A binder to this site on 6-carboxy-5,6,7,8-tetrahydropterin synthase from Robiginitomaculaceae had to cover hydrophobic side chains spread across a helix, a strand and neighboring loops, while accommodating the charged groups and exposed backbone among them. All structures and outcomes described here were computed, and none was confirmed by experiment.

Target sequence: MAAYLEIEKDFQFEAAHYFGHPDANDLFKHIHGHSFTGKVIVRGDAQSDKGWIRDLWKIETLVKEVVEPLDHSLLNNIEGLEQPALEQIAMWIFERLSLKLPGLICVEVGRPTCGERARYCVLPDSSVT

Starting minibinder, 89 residues: QEKRELRKIKKQAKSLQKSFKKLAKQYKRKSKKSSSSNKPEFRHASTYLRVLLLNLQYYLEEGDLKEAKRYLKEAKKYDKKLRKLLKRQ

Structure prediction before any mutation:
Amino acid sequence: MAAYLEIEKDFQFEAAHYFGHPDANDLFKHIHGHSFTGKVIVRGDAQSDKGWIRDLWKIETLVKEVVEPLDHSLLNNIEGLEQPALEQIAMWIFERLSLKLPGLICVEVGRPTCGERARYCVLPDSSVT
Amino acid sequence: QEKRELRKIKKQAKSLQKSFKKLAKQYKRKSKKSSSSNKPEFRHASTYLRVLLLNLQYYLEEGDLKEAKRYLKEAKKYDKKLRKLLKRQ
């Protein structure tokens, strides 16, 4: 059994969204604002002889950069979030973090006032520890 | 000896990175023409390949031959998977 360490970084943002394809004249009636919360989970190999886990400052910086365009936005106007279900938002964040954040395994996004959360997890299989 | 193996893996990793960029461009072009039923499968597989390649780069920089070999093997598998998925679209 290989040991590993996990680090979680919480984030939050405020955004609006709508579902479906409302008439442009009625769009305002369909827009809903929410506070979103989430977490990013990064895994490191505890058997590494480096003696350090992933750099928390780098994780925090990257998460802020990815989340910043979501904050105070209408999500539907963001490329890739035209239908911004929670699971789509989680995948969108994961995909952008996966460009620069080694060890990334999971992104969770939720709407606390609605009691809803979605996770997108990409876990290595047993051939990659 | 390990240095030679790591250099060989690094070269293969660069080749896979080029392949992935090309596949991603082809997918983006094809997805504009179609709402293909394999879009979710391609999206998830491409995300996994991206994760594999980034971790491969990380372990190559660490000089960790064991982990680099494991990530390279899996990355080659998913490169082939993406090629198959793109042909079906």
């Amino acid at each position: 059994m290989a040991a590993y360490l996990e680090i979680e970084k919480d984030f939050q943002f405020e955004a609006a969204h709508y579902f479906g394809h409302p008439d442009a004249n009625d769009l305002f009636k369909h827009i809903h604002g929410h506070s979103f919360t989430g977490k990013v989970i990064v895994r490191g190999d505890a058997q590494s002889d480096k003696g350090w886990i992933r750099d928390l400052w780098k994780i925090e910086t990257l998460v802020k950069e990815v989340v910043e365009p979501l904050d105070h936005s209408l999500l539907n106007n963001i490329e890739g979030l035209e239908q911004p279900a929670l699971e789509q938002i989680a995948m969108w964040i994961f995909e952008r973090l996966s460009l620069k954040l080694p060890g990334l395994i999971c992104v969770e996004v939720g709407r606390p006032t609605c009691g809803e959360r979605a996770r997108y997890c990409v876990l290595p299989d047993s051939s990659v520890t | 000896q390990e240095k030679r193996e790591l250099r060989k893996i690094k070269k293969q990793a660069k080749s896979l990175q080029k392949s992935f960029k090309k596949l991603a461009k082809q997918y983006k072009r094809k997805s504009k023409k179609s709402s293909s039923s394999n879009k979710p499968e391609f999206r998830h597989a491409s995300t996994y390949l991206r994760v594999l390649l980034l971790n491969l780069q990380y372990y190559l920089e660490e000089g960790d031959l064991k982990e680099a070999k494991r990530y390279l093997k899996e990355a080659k598998k998913y490169d082939k998977k993406l090629r198959k998925l793109l042909k079906r679209q």

The binder's second helix supplied most of the starting interface. At one end, its R43 formed a salt bridge with target E95. In the middle, its T47, V51 and L54 lay against target F94 and the loop around P102, and at the far end its E62 paired with target K50. The third helix met the target's C-terminal tail. Each design below carried substitutions in the incumbent, meaning the best binder so far, and was compared with it.

The first design combined L52->N in the second helix with Y78->F in the third, and it ranked better. Neither position held a lasting contact with the target before or after. Nearby, binder V51 gained packing against target V122, while binder Y48 lost target P124. These shifts did not clearly explain the gain. Both substitutions were carried forward.

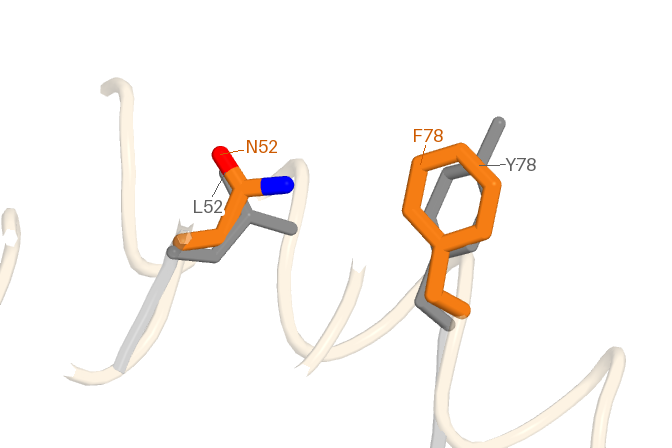
L52->N and Y78->F, with old side chains in gray and new ones in orange; target residues, blue in the close-ups, were too distant to be drawn here. Dashes in these pictures mark polar contacts in a single prediction; the text follows the consensus of the predictions, so the two can differ.

R43->P with L54->I ranked far worse, and the binder could no longer be placed reliably. Its R43 had hydrogen-bonded to target Q88, rested on M91 and paired with E95, while its L54 had covered target K100, L101 and P102. Proline has neither the reach nor the charge of arginine and can disturb a helix, making it a plausible cause, although the isoleucine may have contributed.

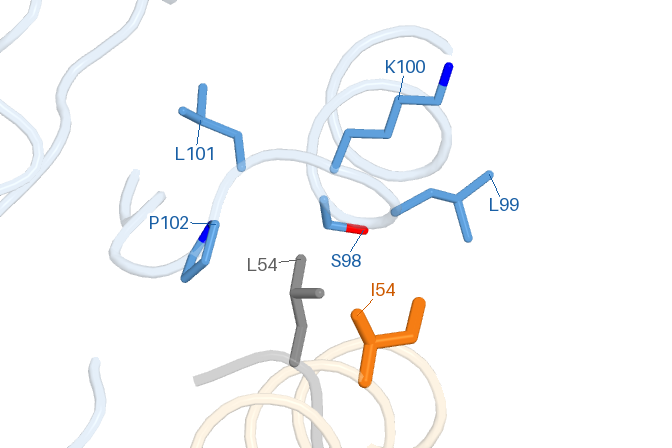
L54->I beside target S98, L99, K100, L101 and P102.

The calculation strongly disfavored R50->L, E62->D and E74->R together, returning no dependable complex. Binder R50 had hydrogen-bonded to target S98 and leaned on L99, and binder E62 had paired with target K50. Replacing binder E74 should have eased repulsion from target D125, but any such benefit was apparently outweighed, perhaps by the lost arginine or the shortened acid.

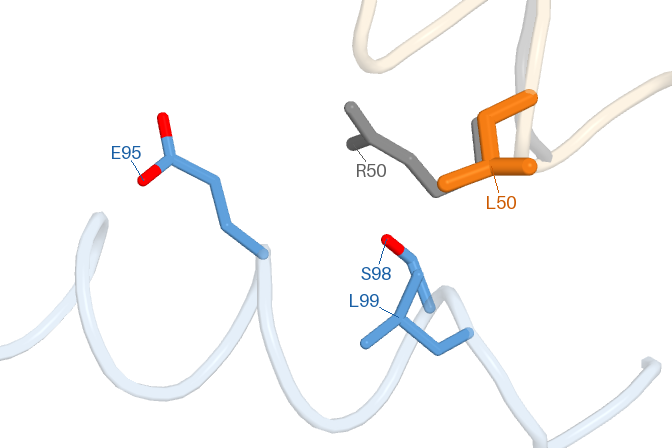
R50->L, overlaid on the incumbent's pose, with target E95, S98 and L99.

With V51->W and L54->I, predicted binding was much weaker and the docking became uncertain. Binder V51 had sat against target F94 and V122 in the middle of the interface, where an indole ring probably lacked room. L54->I was again present, so its share could not be separated.

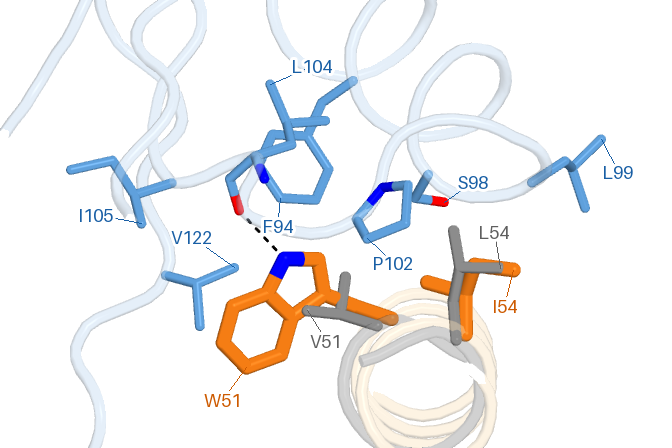
V51->W and L54->I among target F94, S98, L99, P102 and V122.

A design carrying T47->V, Y48->F and R50->V ranked far worse. These binder positions had touched target F94, V122 and the S98/L99 pair, respectively. Each substitution removed a polar group, including the one bonded to target S98. A greasier face was evidently not enough, but without a trustworthy structure the cause remained open.

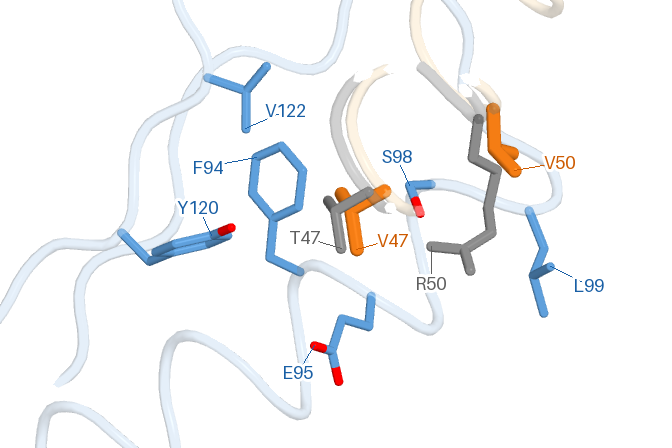
T47->V and R50->V, overlaid on the incumbent's pose, with target F94, E95, S98, L99, Y120 and V122.

T47->A, E67->L and E74->N were together predicted to improve binding. Binder T47 had packed against target F94, whereas alanine only grazed F94, Y120 and V122. In the third helix, L67 reached target D45, where the glutamate had made no lasting contact. Binder N74 replaced a like-charge encounter with target D125 by hydrogen bonds to that residue and the P124 backbone. Binder Y48 also gained target L123 and S126, although binder Y58 lost its hydrogen bond to target R54. Relief of repulsion and a closer fit were both reasonable explanations, and all three substitutions entered the incumbent.

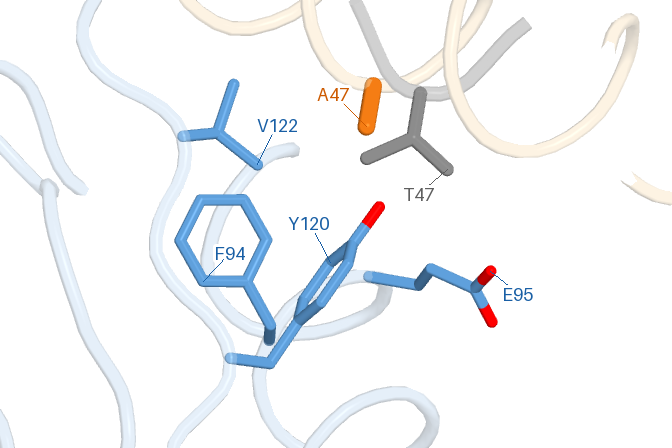
T47->A facing target F94, E95, Y120 and V122.

Pairing R50->M with E62->M made predicted binding far weaker and left no credible arrangement of the chains. In this incumbent, binder E62 lay near the like-charged target D49, so removing its charge had no obvious cost at the interface. Suspicion fell more on binder position 50, where methionine could mimic the arginine's aliphatic stem against target L99 but could not donate a hydrogen bond to S98.

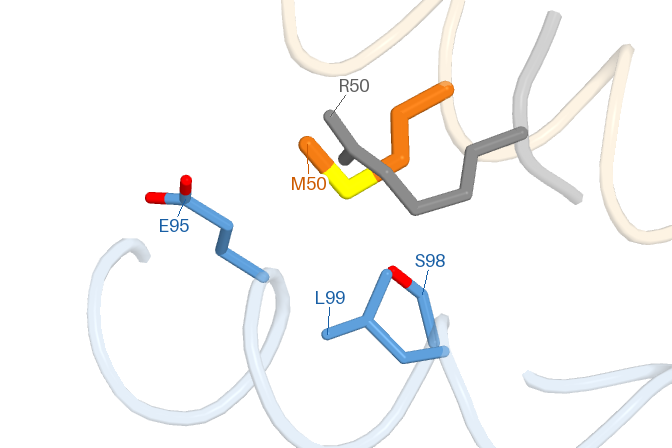
R50->M near target E95, S98 and L99.

Q17->L with L54->S was favored by the calculation. Binder Q17 had made no stable contact, but leucine brought the first helix onto target L99. Binder L54 had spanned target L99 through P102; serine still touched L99 and P102 and added a hydrogen bond to the S98 backbone. Elsewhere, binder K28 paired with target E79, and binder A47 and V51 settled against target Y120 and V122, respectively. A smaller residue at 54 may have allowed a closer approach, though neither substitution was tested alone. This design became the incumbent.

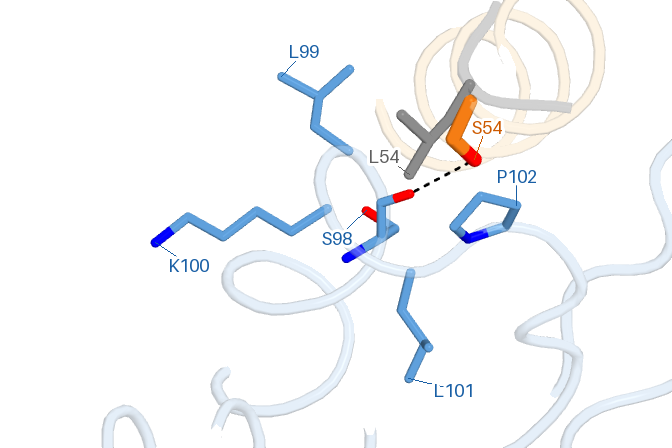
L54->S alongside target S98, L99, K100, L101 and P102.

Y48->A and R70->K left the ranking about the same. Binder Y48 had lain across target V122, L123, S126 and V128, while alanine only brushed V122. Binder K70 gave up the arginine's salt bridge to target D125, and binder N74 lost its bond to that aspartate. New packing of binder A47 on target F94 may have compensated, or these tail contacts may have been worth little. Neither substitution was kept.

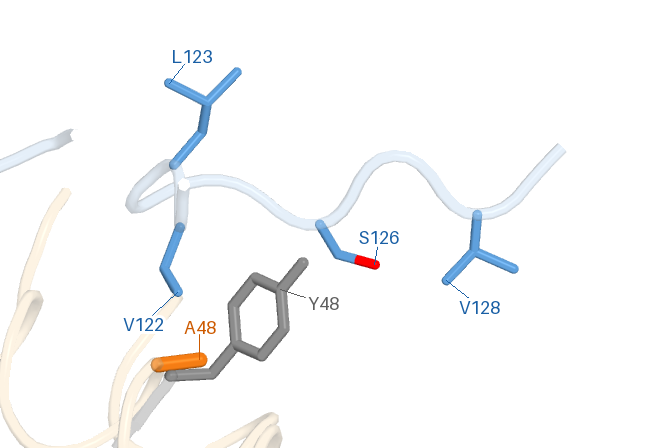
Y48->A with target V122, L123, S126 and V128.

The combination of R43->Y, R50->L and K81->H ranked far worse. Binder Y43 packed against target M91, E95 and Y120 and bonded to the M91 backbone, but lacked the arginine's salt bridge to E95 and hydrogen bond to Q88. Binder L50 and H81 kept their predecessors' packing partners. Farther along the helix, contacts of binder L53, S54 and E62 with target L99, P102 and K50, respectively, disappeared. Removing both arginines near an acidic part of the target may have loosened the whole helix.

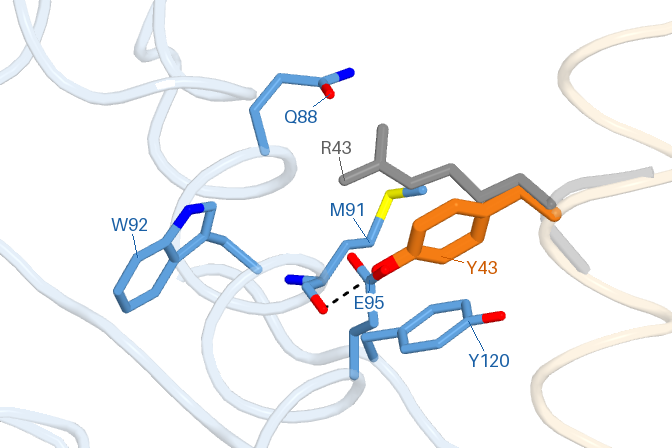
R43->Y among target Q88, M91, W92, E95 and Y120.

K28->Y with A47->K was predicted to impair binding severely, and no convincing complex emerged. Tyrosine could not preserve binder K28's salt bridge with target E79. Lysine put a long, charged chain where binder A47 had fitted against target Y120, in hydrophobic surroundings. Either could have accounted for the loss.

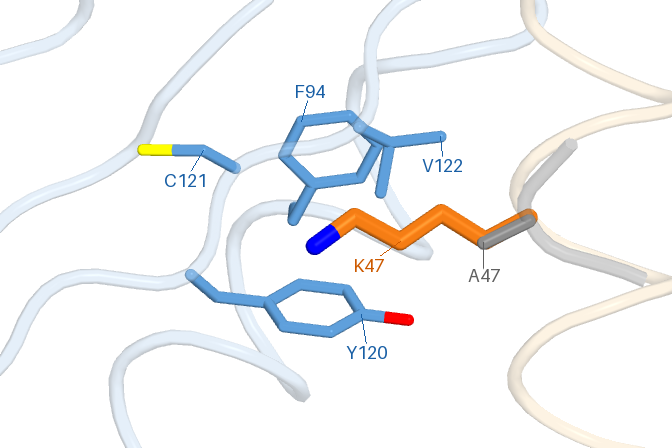
A47->K, overlaid on the incumbent's pose, with target F94, Y120, C121 and V122.

A design with F20->I, A47->P and R70->P was heavily disfavored, and its placement was unresolved. Binder F20 had no regular target partner, whereas binder A47 had touched target Y120 and binder R70 had paired with target D125. Proline lacks the amide hydrogen that helices depend on, so placing it in both the second and third helices probably damaged the fold.

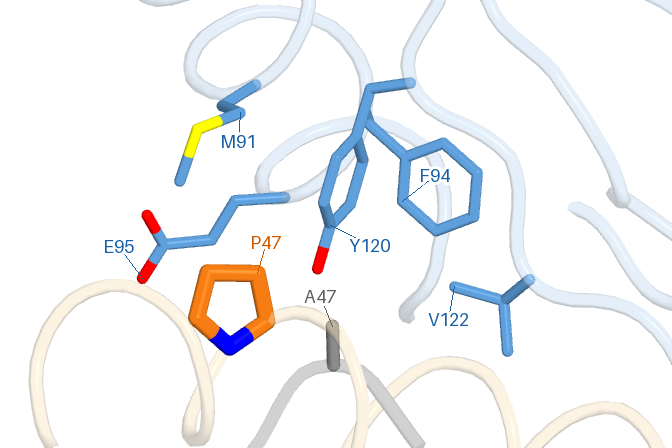
A47->P next to target M91, F94, E95, Y120 and V122.

After R70->K and K77->F, predicted binding was essentially unchanged. This time binder K70 retained the salt bridge to target D125, suggesting that either cation could serve. Binder position 77 only skimmed the tail, at target S126 as lysine and S127 as phenylalanine, which likely gave the ring little to bury. The incumbent stayed.

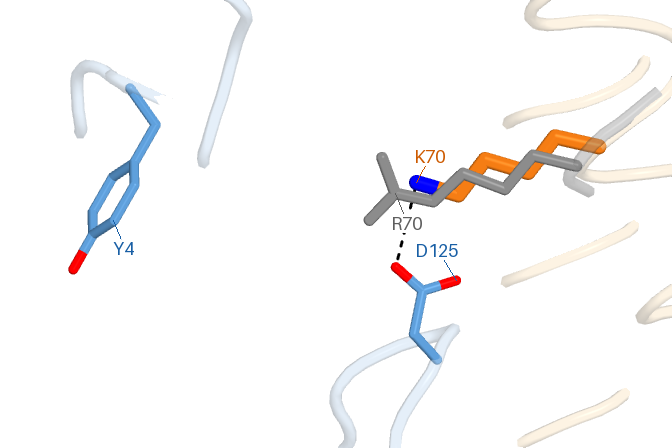
R70->K with target Y4 and D125.

V51->N plus Y71->L ranked far worse, and the binder adopted a different pose. Its V51 had packed against target F94, V122 and P124; asparagine kept only V122 of these and hydrogen-bonded to target Y120. Binder Y71 had rested on target P124, whereas leucine ended up faintly touching E95. An amide probably suited this hydrophobic center poorly, though the lost aromatic ring could also have mattered.

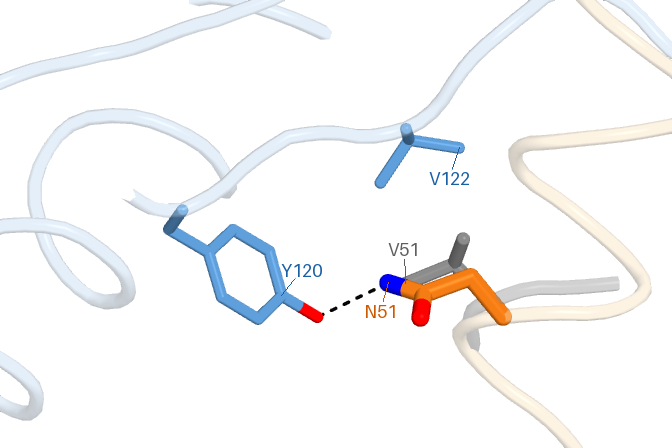
V51->N with target Y120 and V122, the incumbent binder overlaid on the variant's pose.

Introducing R50->E and K77->L greatly weakened predicted binding, with no reliable docking. Binder R50 had lain along target S98 and L99, and a glutamate there may have been repelled by nearby target E95. Binder K77 had scarcely reached target S126 and had already tolerated a hydrophobic replacement, so the charge reversal was the likelier cause.

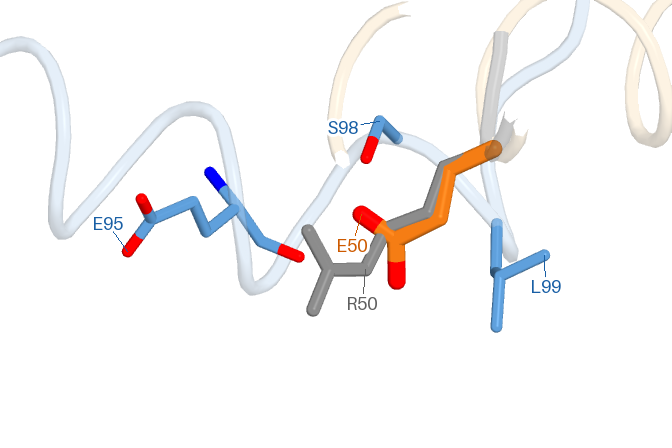
R50->E, overlaid on the incumbent's pose, with target E95, S98 and L99.

A47->T with K77->I ranked worse. The restored threonine packed against target F94 and V122 in place of Y120, and binder S54 lost target P102. Binder I77, like the lysine, made only glancing contact with target S126. This suggested that even a modest branch at position 47 held the helix off the surface, although the design did not isolate it.

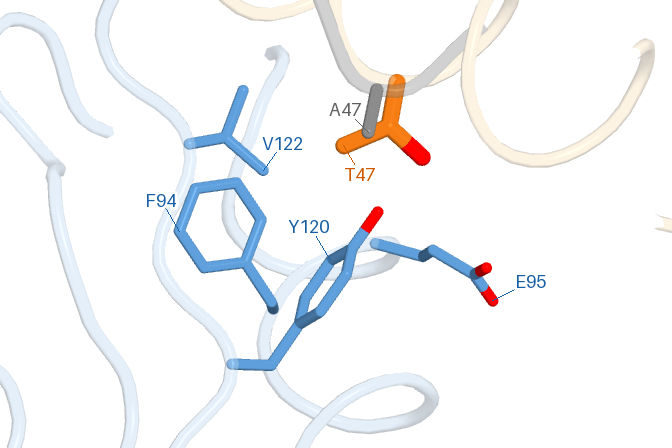
A47->T facing target F94, E95, Y120 and V122.

R43->E and Y48->R were disfavored by the calculation. Binder E43 lost the arginine's links to target Q88 and E95 and hardly reached M91 and Y120. Binder R48 kept packing against target V122 and L123 and bonded to the backbone of L123 and D125. Binder R50 and Y59 gained hydrogen bonds to target S98 and D45, but binder H44 and A47 both lost target Y120. The new polar contacts apparently did not repay these losses, and the incumbent was retained.

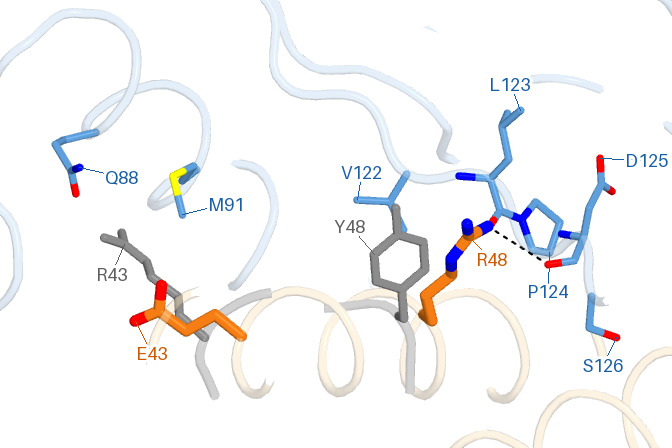
Y48->R and R43->E with target Q88, M91 and V122 through S126.

The best design overall was the one that added Q17->L and L54->S to the earlier L52->N, Y78->F, T47->A, E67->L and E74->N. It ranked far better than the start, and its interface was predicted with confidence.

Final sequence: QEKRELRKIKKQAKSLLKSFKKLAKQYKRKSKKSSSSNKPEFRHASAYLRVNLSNLQYYLEEGDLKLAKRYLKNAKKFDKKLRKLLKRQ

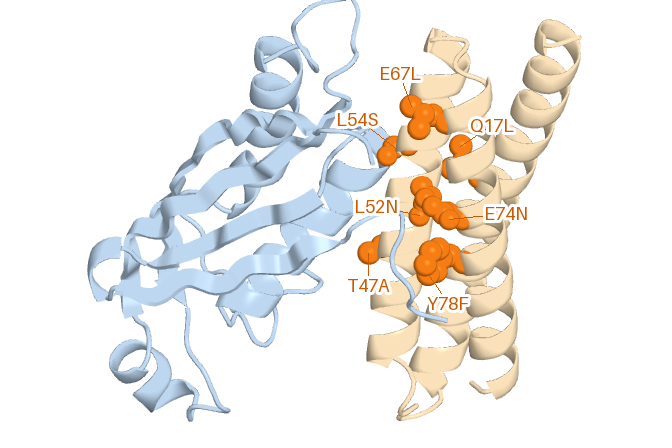
The final complex, with the target in pale blue, the binder in pale orange and side chains that differ from the start as orange spheres.

The predictions favored a helix with compact side chains in the middle of its binding face: alanine at binder 47 against target Y120, valine at 51 against target F94, V122 and P124, and serine at 54 bonded to the target S98 backbone. They also favored arginines at binder 43, engaging target Q88 and E95, and at 50, along target S98 and L99. Every design that replaced either arginine ranked lower, though always with other substitutions present.

Around this center, the preferred binder kept H44 on target Y120, set leucines 17 and 53 against target L99, and paired its K28 and E62 with target E79 and K50. Neutral amides at binder 52 and 74 bonded to the target P124 backbone, the latter also to D125. Binder positions 48, 70 and 77 appeared more tolerant. The calculations argued against bulk or charge at 47, a large or polar residue at 51, acids facing target E95 or D125, and prolines in the contacting helices.